# Side-chain substitutions in a minibinder against hypoxanthine phosphoribosyltransferase

The target is a hypoxanthine phosphoribosyltransferase from Micromonosporaceae: MDANHVAGDLETVILTEEQILARVAALAAELHERYDGEVPVLVGVLGGAATFTVDLARAYPAQAEIGWMAIKSYSTRNRASGSVRLLKDLDVDIRDRDVVIVDGVIDTGLTMTWLIANLAQRAPRSLSVCALLRKPETARFADTPTYIGFDVGPGLIVGYGLDHEGRYRNLRCAAVLAPQIYEALSR

The starting design is a 92-residue minibinder: SKHTLEVTQVSDTEWTVTFRKGAQEIIVYLTLGKDDDGDDEVDVDFDYYNYDGKDDDELKSRTIVVAYVDSDGKLKLIIEDPDNEIHRFLIQ

Structure prediction before any mutation:
């Protein structure tokens, strides 16, 4: 879906499809340099990372495996505290594997902290993080190599797999959703 | 690194968990409940104290606390402290 179809819902387009796909290719090349001669497992975090994970894997120039996890999280806006529920676990054994956690956006780091802790317990050979987007200033993964597509500003970002209430995932760009769409007032 | 954890069950659905590492103390408040869909949900809050004169608010801002119920129904806690060290605990 092109941005023009929902232009009235968007405050601004922050990344075009062309910009996203060029950066995805660059990230794939960086990961390939790190894992040359190996077969990494790309663990996509459904649903927001689905588009990114597929495009990243398709851009990866060597053999890679794809695994999927689905997670629901509940957080407070003022603190990096909350809960996580695992909805679907991996179908692949990651023991002694090179594992890359692939996510659409890192906001507070709560979901990613849970993923790192949980997957590290499974004794992978290596564990790293690749995220298309990062919000400023809570993503702290000291012992985990981290690959970031773009650092982005405030606002609710939709498109390229990222949603608001199940919508806008098929938008080809990444855009900030207009506040009146998610701050709707009851009459 | 060296740390201690003390778990106090306050009610059938509530726990207070005290994590200590060096001069740092993280007190976690856990409440097990249900979300709007009837699934298990853990409400999580915490206080951060530092007893060596460092800025508590700055250190709290670098702390992440995650709770969850695993597939076996066990309540678990993850803390990433301000040194970016991840700690994992079974609560119940």
């Amino acid at each position: 879906m092109d941005a023009n179809h929902v232009a009235g819902d968007l405050e601004t387009v922050i990344l075009t499809e062309e910009q996203i796909l060029a950066r995805v290719a660059a990230l794939a090349a960086e990961l390939h340099e790190r894992y040359d001669g190996e077969v990494p497992v790309l663990v996509g975090v459904l649903g927001g990372a689905a588009t990114f994970t597929v495009d990243l894997a398709r851009a990866y120039p060597a053999q890679a495996e794809i695994g999927w996890m689905a997670i629901k999280s509940y957080s407070t806006r003022n603190r990096a505290s909350g809960s996580v529920r695992l909805l679907k676990d991996l179908d692949v054994d990651i023991r002694d594997r090179d594992v890359v956690i692939v996510d659409g956006v890192i906001d507070t780091g709560l979901t990613m902290t849970w993923l790192i802790a949980n997957l590290a317990q499974r004794a992978p050979r290596s564990l790293s993080v690749c995220a298309l987007l990062r919000k400023p200033e809570t993503a702290r993964f000291a012992d985990t190599p981290t690959y970031i597509g773009f650092d982005v500003g405030p606002g609710l970002i939709v498109g390229y797999g990222l949603d608001h209430e199940g919508r806008y995932r098929n938008l080809r760009c990444a855009a900030v959703l207009a506040p009146q769409i998610y701050e709707a007032l009851s009459r | 690194s060296k740390h201690t954890l003390e778990v106090t069950q306050v009610s059938d659905t509530e726990w207070t968990v005290t994590f200590r590492k060096g001069a740092q103390e993280i007190i976690v408040y856990l409440t097990l409940g249900k979300d709007d869909d009837g699934d298990d949900e853990v409400d999580v809050d915490f206080d951060y104290y530092n007893y060596d004169g460092k800025d508590d608010d700055e250190l709290k801002s670098r702390t992440i606390v995650v709770a969850y119920v695993d597939s076996d129904g066990k309540l678990k806690l993850i803390i990433e402290d301000p040194d970016n060290e991840i700690h994992r605990f079974l609560i119940q």

The site has two main parts. Target residues Ala80 to Val84 offer an exposed backbone edge that pairs with binder strand 5, with the target's Lys72, Tyr74 and Arg85 nearby. Alongside, a target helix presents Leu110, Thr113, Trp114 and Ala117 to the binder's sheet, bordered by the target loop from Arg140 to Asp143.

All structures and outcomes here are computed rather than measured, and each change in binding reflects how favorably a variant's predicted interface is rated. Each candidate is compared with the parent, the best design so far.

## F46Y

F46Y is predicted to be neutral. On binder strand 4, Phe46 rests against target Ser81. Tyrosine keeps that contact and also reaches target Asn78, with a hydrogen bond involving the backbone. The added contacts bring no evident advantage, and the parent keeps phenylalanine.

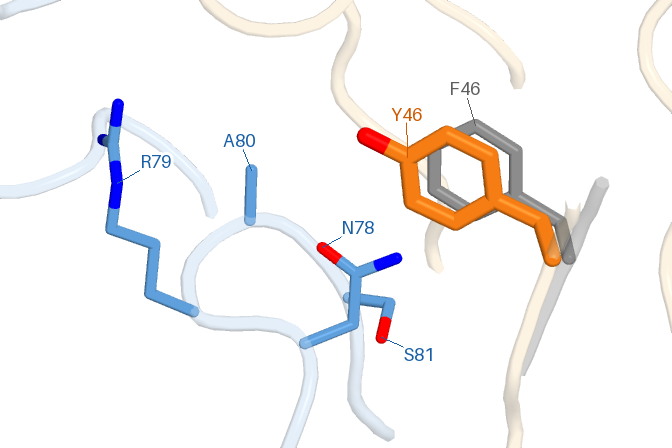
F46Y near target Asn78 and Ser81, with the old side chain in gray, the new one in orange and target residues in blue. In every panel, a dashed line is a polar contact in that particular model; the discussion ignores those that don't recur across predictions.

## V42Y + D45Y + I64H

Together, V42Y + D45Y + I64H are predicted to be neutral and are not retained. Binder position 42 keeps its backbone hydrogen bond to target Ser83, while position 45 stays on the fringe. On strand 5, Ile64 lies against target Gly109 and Thr113, whereas histidine meets target Ala80, Leu110 and Ala139. One set of contacts may compensate for the other.

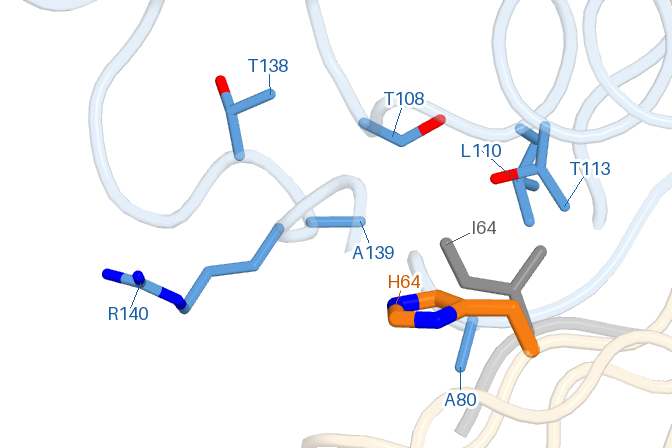
I64H among target Ala80, Leu110, Thr113 and Ala139.

## T63R + V66Y

The pair T63R + V66Y is predicted to be strongly deleterious. Binder Thr63 is a loop residue that only grazes the target, but Val66 nestles among target Val84, Leu110 and Trp114. A tyrosine ring plausibly crowds this hydrophobic spot, although the candidate cannot be placed reliably and neither substitution is tested alone.

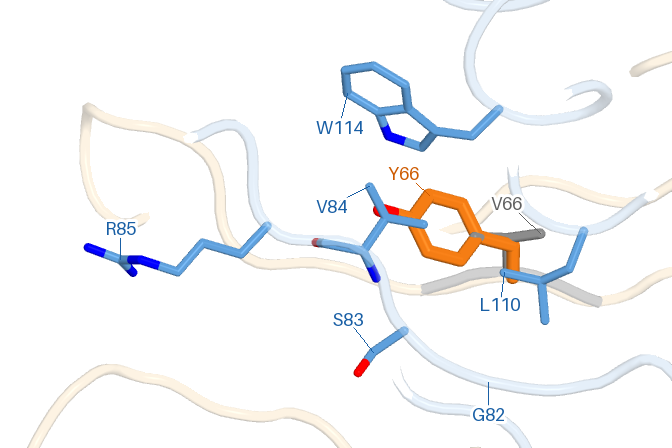
V66Y laid onto the parent's pose, beside target Val84, Leu110 and Trp114.

## Y68F

The prediction for Y68F is neutral. Binder Tyr68, on strand 5, lies against target Trp114, and phenylalanine does the same. The hydroxyl therefore appears dispensable for this aromatic contact. The parent is unchanged.

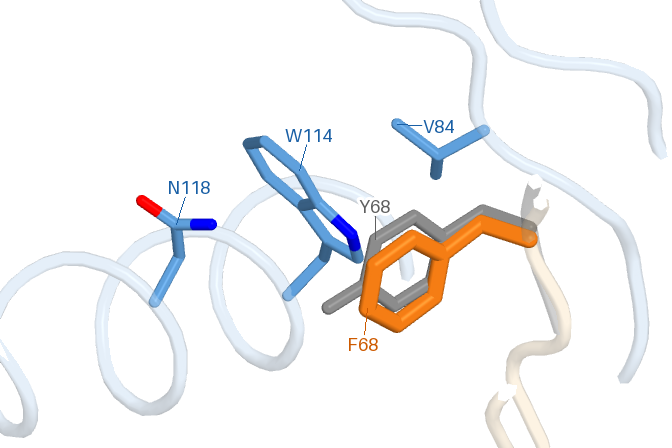
Y68F beside target Val84, Trp114 and Asn118.

## V44H

On its own, V44H is predicted to be strongly deleterious. Binder Val44, on strand 4, makes a backbone hydrogen bond to target Ser81 and fits against both Ser81 and Gly82. With histidine, no dependable binding arrangement emerges. A larger, polar ring probably cannot sit so close to the target backbone.

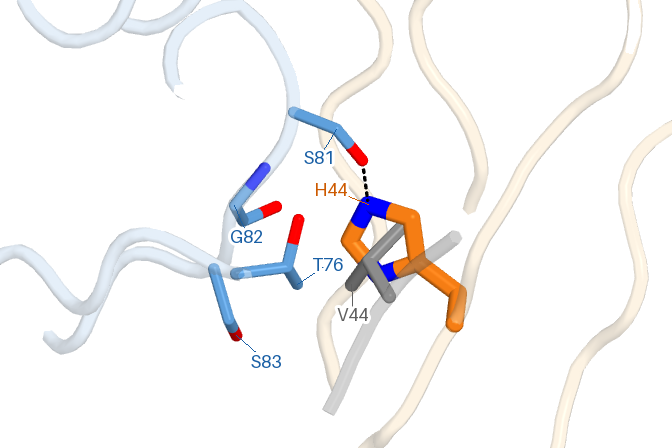
V44H near target Thr76, Ser81 and Gly82.

## D35E + Y68R

D35E + Y68R is predicted to be strongly deleterious. In the parent, Asp35 on strand 3 hydrogen-bonds to target Tyr74, and Tyr68 meets target Trp114. Glutamate extends the acid's reach, while arginine replaces a ring with a flexible cation. Either could disturb the fit, but the candidate's placement is too uncertain to tell.

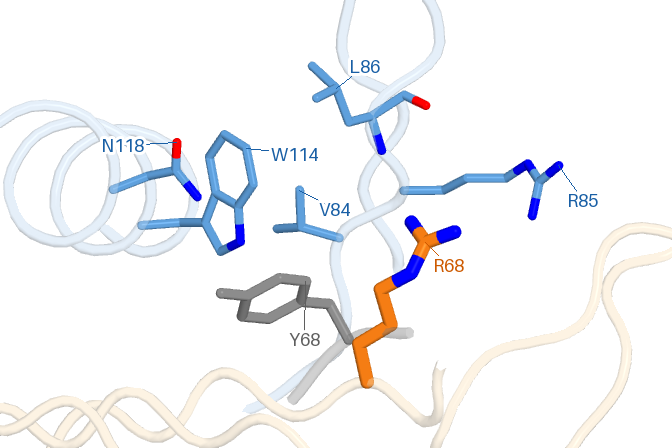
Y68R overlaid on the parent's pose, near target Trp114 and Asn118.

## S61E + R62E

Introducing two acids with S61E + R62E is predicted to be neutral. Both positions, in the binder's helix, lose their contacts with target Arg140, which binder Asn84 now touches instead. The helix contacts seem replaceable, and the parent stands.

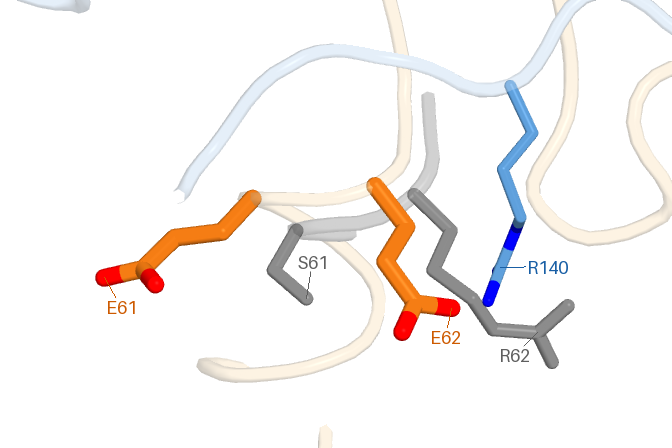
S61E and R62E with target Arg140.

## D35M + V42D + Y68V

The candidate D35M + V42D + Y68V is predicted to be strongly deleterious, and its docking is unreliable. Methionine removes the carboxylate that bonds to target Tyr74, aspartate puts a charged, poor strand former beside target Ser83, and valine removes the ring next to target Trp114. Any of these could contribute.

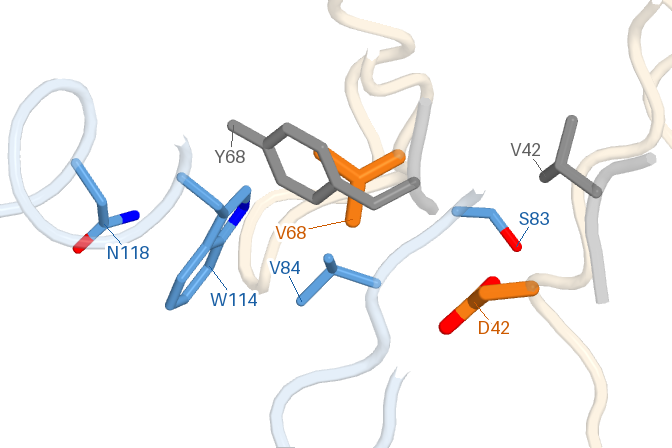
V42D and Y68V with target Ser83, Val84 and Trp114.

## F46Q + V66Y + N84W

A strongly deleterious effect is predicted for F46Q + V66Y + N84W, with no trustworthy complex to inspect. The parent's Phe46 touches target Ser81, and its Asn84 touches target Ala142. Both candidates carrying V66Y fare badly, which supports crowding near target Leu110 and Trp114 without isolating it as the cause.

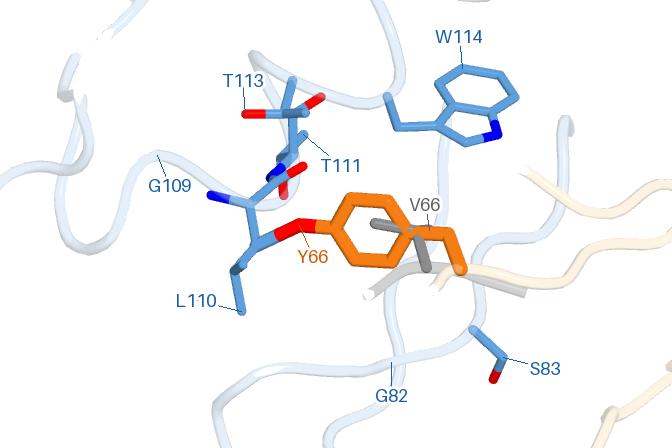
V66Y near target Leu110, Thr113 and Trp114.

## E41K

The charge reversal E41K is predicted to be beneficial, and this candidate becomes the parent. On binder strand 4, glutamate and lysine both lean against target Tyr74, so the contacts do not explain the gain. Lysine may suit the aromatic ring better, or ease repulsion within an acidic stretch of the binder.

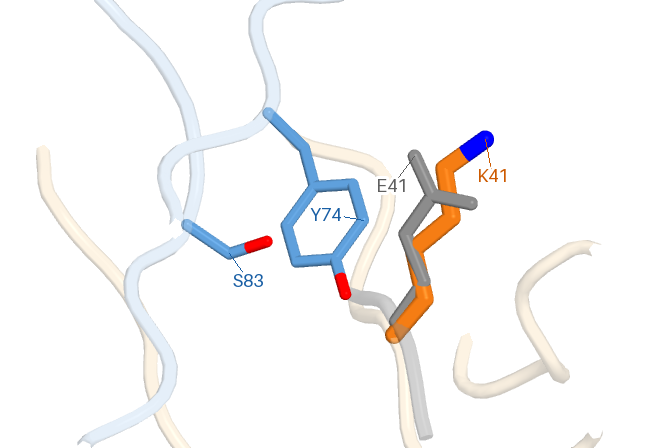
E41K beside target Tyr74 and Ser83.

## D39Y + E80N

D39Y + E80N is predicted to be beneficial, and both substitutions carry forward. Binder position 39 loses a salt bridge to target Arg85 but stays in contact with it. On strand 6, Glu80 gives up a hydrogen bond to target Thr113, which asparagine only brushes. Binder Asp37 also loses its salt bridge to target Lys72, while binder Ile86 gains contact with target Ala142.

The lost polar bonds do not account for an improvement. One possibility is that a charge at position 80 is costly to shield from water, though the two substitutions are not separated.

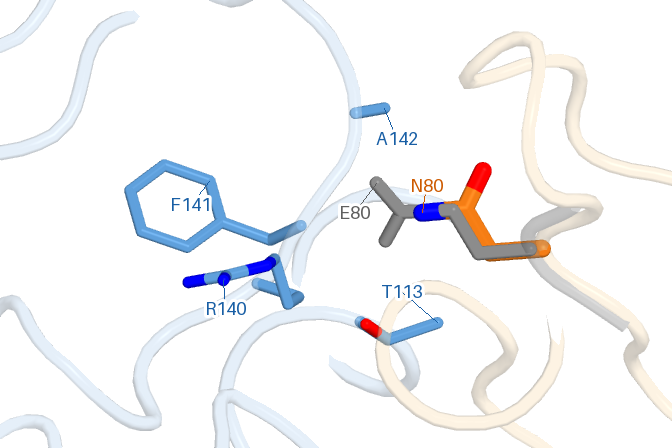
E80N near target Thr113, Phe141 and Ala142.

## I86L

I86L is predicted to be neutral and is not adopted here. On binder strand 7, isoleucine touches target Ala117 and Ala142, while leucine keeps only Ala117. Neighboring contacts around target Arg140 rearrange. The two similarly sized hydrophobic side chains appear to serve about equally well.

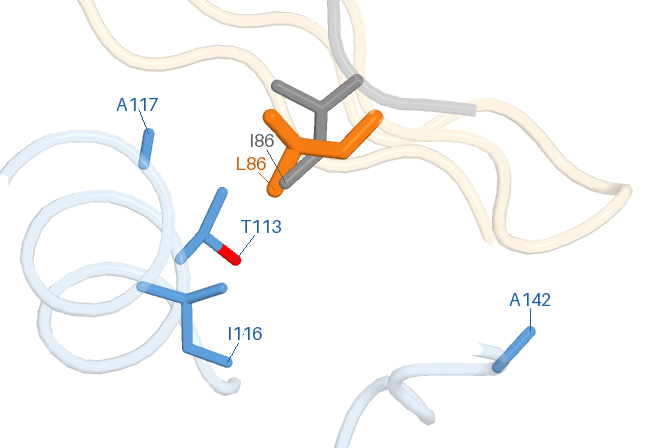
I86L with target Ile116, Ala117 and Ala142.

## Y39N + I86L + R88V

In combination, Y39N + I86L + R88V are predicted to be beneficial, giving a new parent. Binder Asn39 still meets target Arg85, and Leu86 covers target Ala117 and Ala142. Binder Arg88 loses its hydrogen bond to the target's Ala117 backbone, and the shorter valine scarcely reaches that residue or target Gln121. Meanwhile, binder Asn84 gains a hydrogen bond to the backbone of target Phe141.

Strand 7 may settle better against the target loop. Since I86L alone is neutral, the gain presumably involves at least one of the other substitutions.

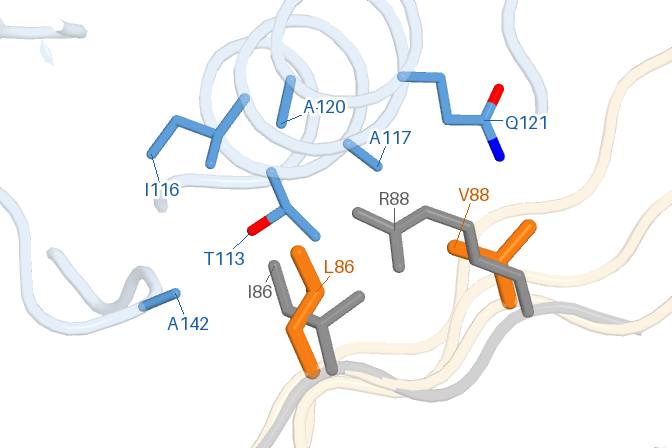
I86L and R88V with target Ala117, Gln121 and Ala142.

## F46L + V65S + I78H

F46L + V65S + I78H is predicted to be strongly deleterious. Leucine at binder position 46 largely loses contact with target Ala80 and Ser81. Binder Ser65 preserves the backbone pairing with target Ala80 and Gly82, and His78 stays against target Trp114 and Ala117, but binder Asn84 loses its hold on target Phe141 and Ala142.

A contact can persist while its chemistry worsens: serine favors strands less than valine, and histidine brings polar atoms to a hydrophobic patch. The share of each substitution is unknown.

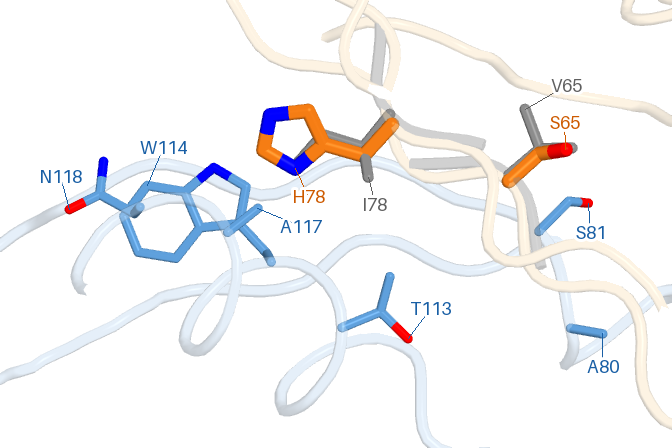
V65S and I78H with target Ala80, Trp114 and Ala117.

## I64S

The single substitution I64S is predicted to be deleterious. Binder Ile64 fills the space by target Gly109, Thr113 and Arg140, whereas serine makes only glancing contacts. Binder Asn84 also shifts its hydrogen bonding from target Phe141 and Asp143 to Arg140. Because histidine is tolerated here in an earlier combination, lost bulk is a likelier cause than polarity alone.

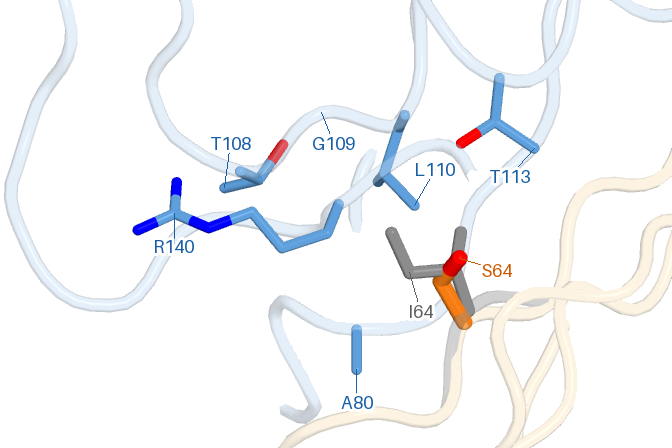
I64S near target Gly109, Thr113 and Arg140.

## N80L

For N80L, the predicted effect is neutral. Leucine lies against target Arg140, Phe141 and Ala142, a loop that binder Asn80 hardly reaches. Binder Asn84 loses contact with target Ala142, perhaps offsetting the new packing. The parent keeps asparagine.

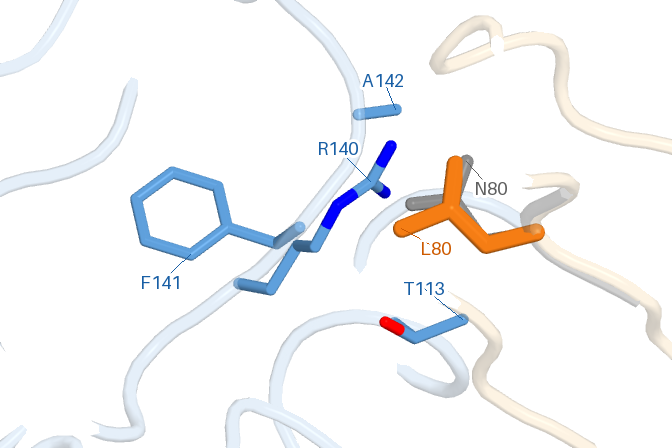
N80L beside target Arg140, Phe141 and Ala142.

## D35N + Y68Q

D35N + Y68Q is predicted to be deleterious. In this parent, Asp35 forms salt bridges with target Lys72 and Arg85 and hydrogen-bonds to target Tyr74. Uncharged asparagine holds none of these, and binder Asn39, Lys41 and Val44 lose packing too. Binder Gln68 touches and hydrogen-bonds to target Trp114 but loses target Asn118. The lost charge network is a plausible cause, though Y68Q may contribute.

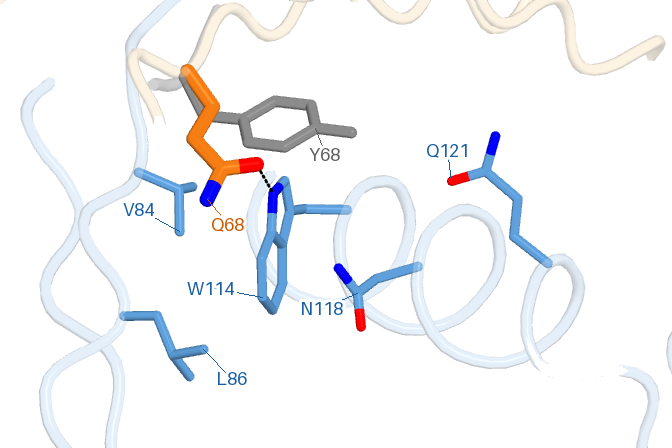
Y68Q beside target Trp114 and Asn118.

## F46I + K60H + Y68F

The set F46I + K60H + Y68F is predicted to be neutral and is not kept. Binder Ile46 only skims target Ser81, helix position 60 loses a marginal contact with target Asn78, and Phe68 stays against target Trp114. Backbone hydrogen bonding to target Ser81 passes from binder Val44 to Val65, and binder Asp35 loses its bridge to target Lys72, with little net effect.

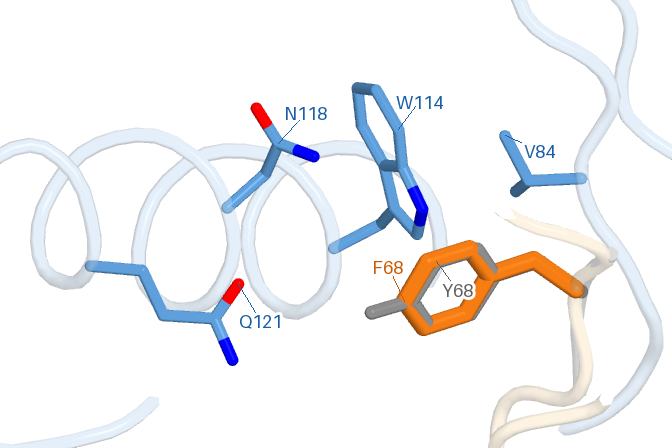
Y68F with target Val84, Trp114, Asn118 and Gln121.

## D39N + E41K + E80N + I86L + R88V

The best design carries D39N + E41K + E80N + I86L + R88V. Its interface is modelled with confidence and is predicted to be far better than that of the starting design.

Its sequence is: SKHTLEVTQVSDTEWTVTFRKGAQEIIVYLTLGKDDDGNDKVDVDFDYYNYDGKDDDELKSRTIVVAYVDSDGKLKLIINDPDNELHVFLIQ

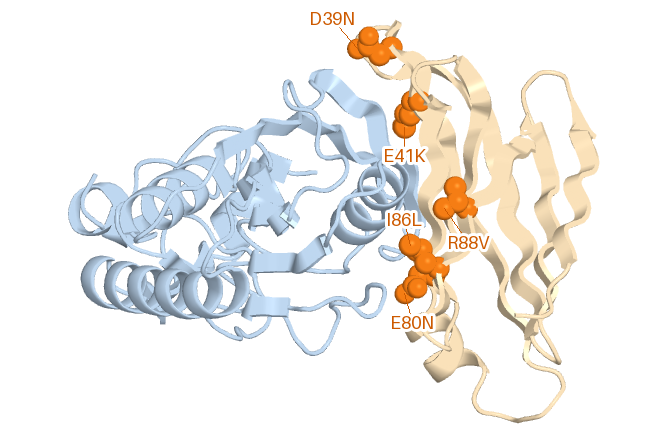
The final complex, with the target in pale blue, the binder in pale orange and side chains that differ from the start as orange spheres.

## What this target wants from a binder

The predictions favor a binder sheet that pairs with the target's Ala80 to Val84 edge through the backbones of Val65 and Ala67, supported by Val42 and Val44. They favor compact valines at binder positions 44 and 66, a substantial side chain at 64, and hydrophobic Ile78 and an aromatic residue at 68 against target Trp114. At the margins, binder Asp35 engages target Lys72, Tyr74 and Arg85, lysine is preferred to glutamate at binder position 41, and binder Asn84 and Leu86 meet the target around Ala142. The best design also has uncharged residues at 39, 80 and 88, although their individual contributions are unresolved. Binder position 46 and the helix residues 60 to 62 tolerate some variation.

The clearest changes to avoid in the binder are histidine at 44 and serine at 64. On the less direct evidence of combined substitutions, the predictions also disfavor tyrosine at 66, aspartate at 42, polar replacements at 65 and 78, and replacing Asp35 while removing the ring at 68.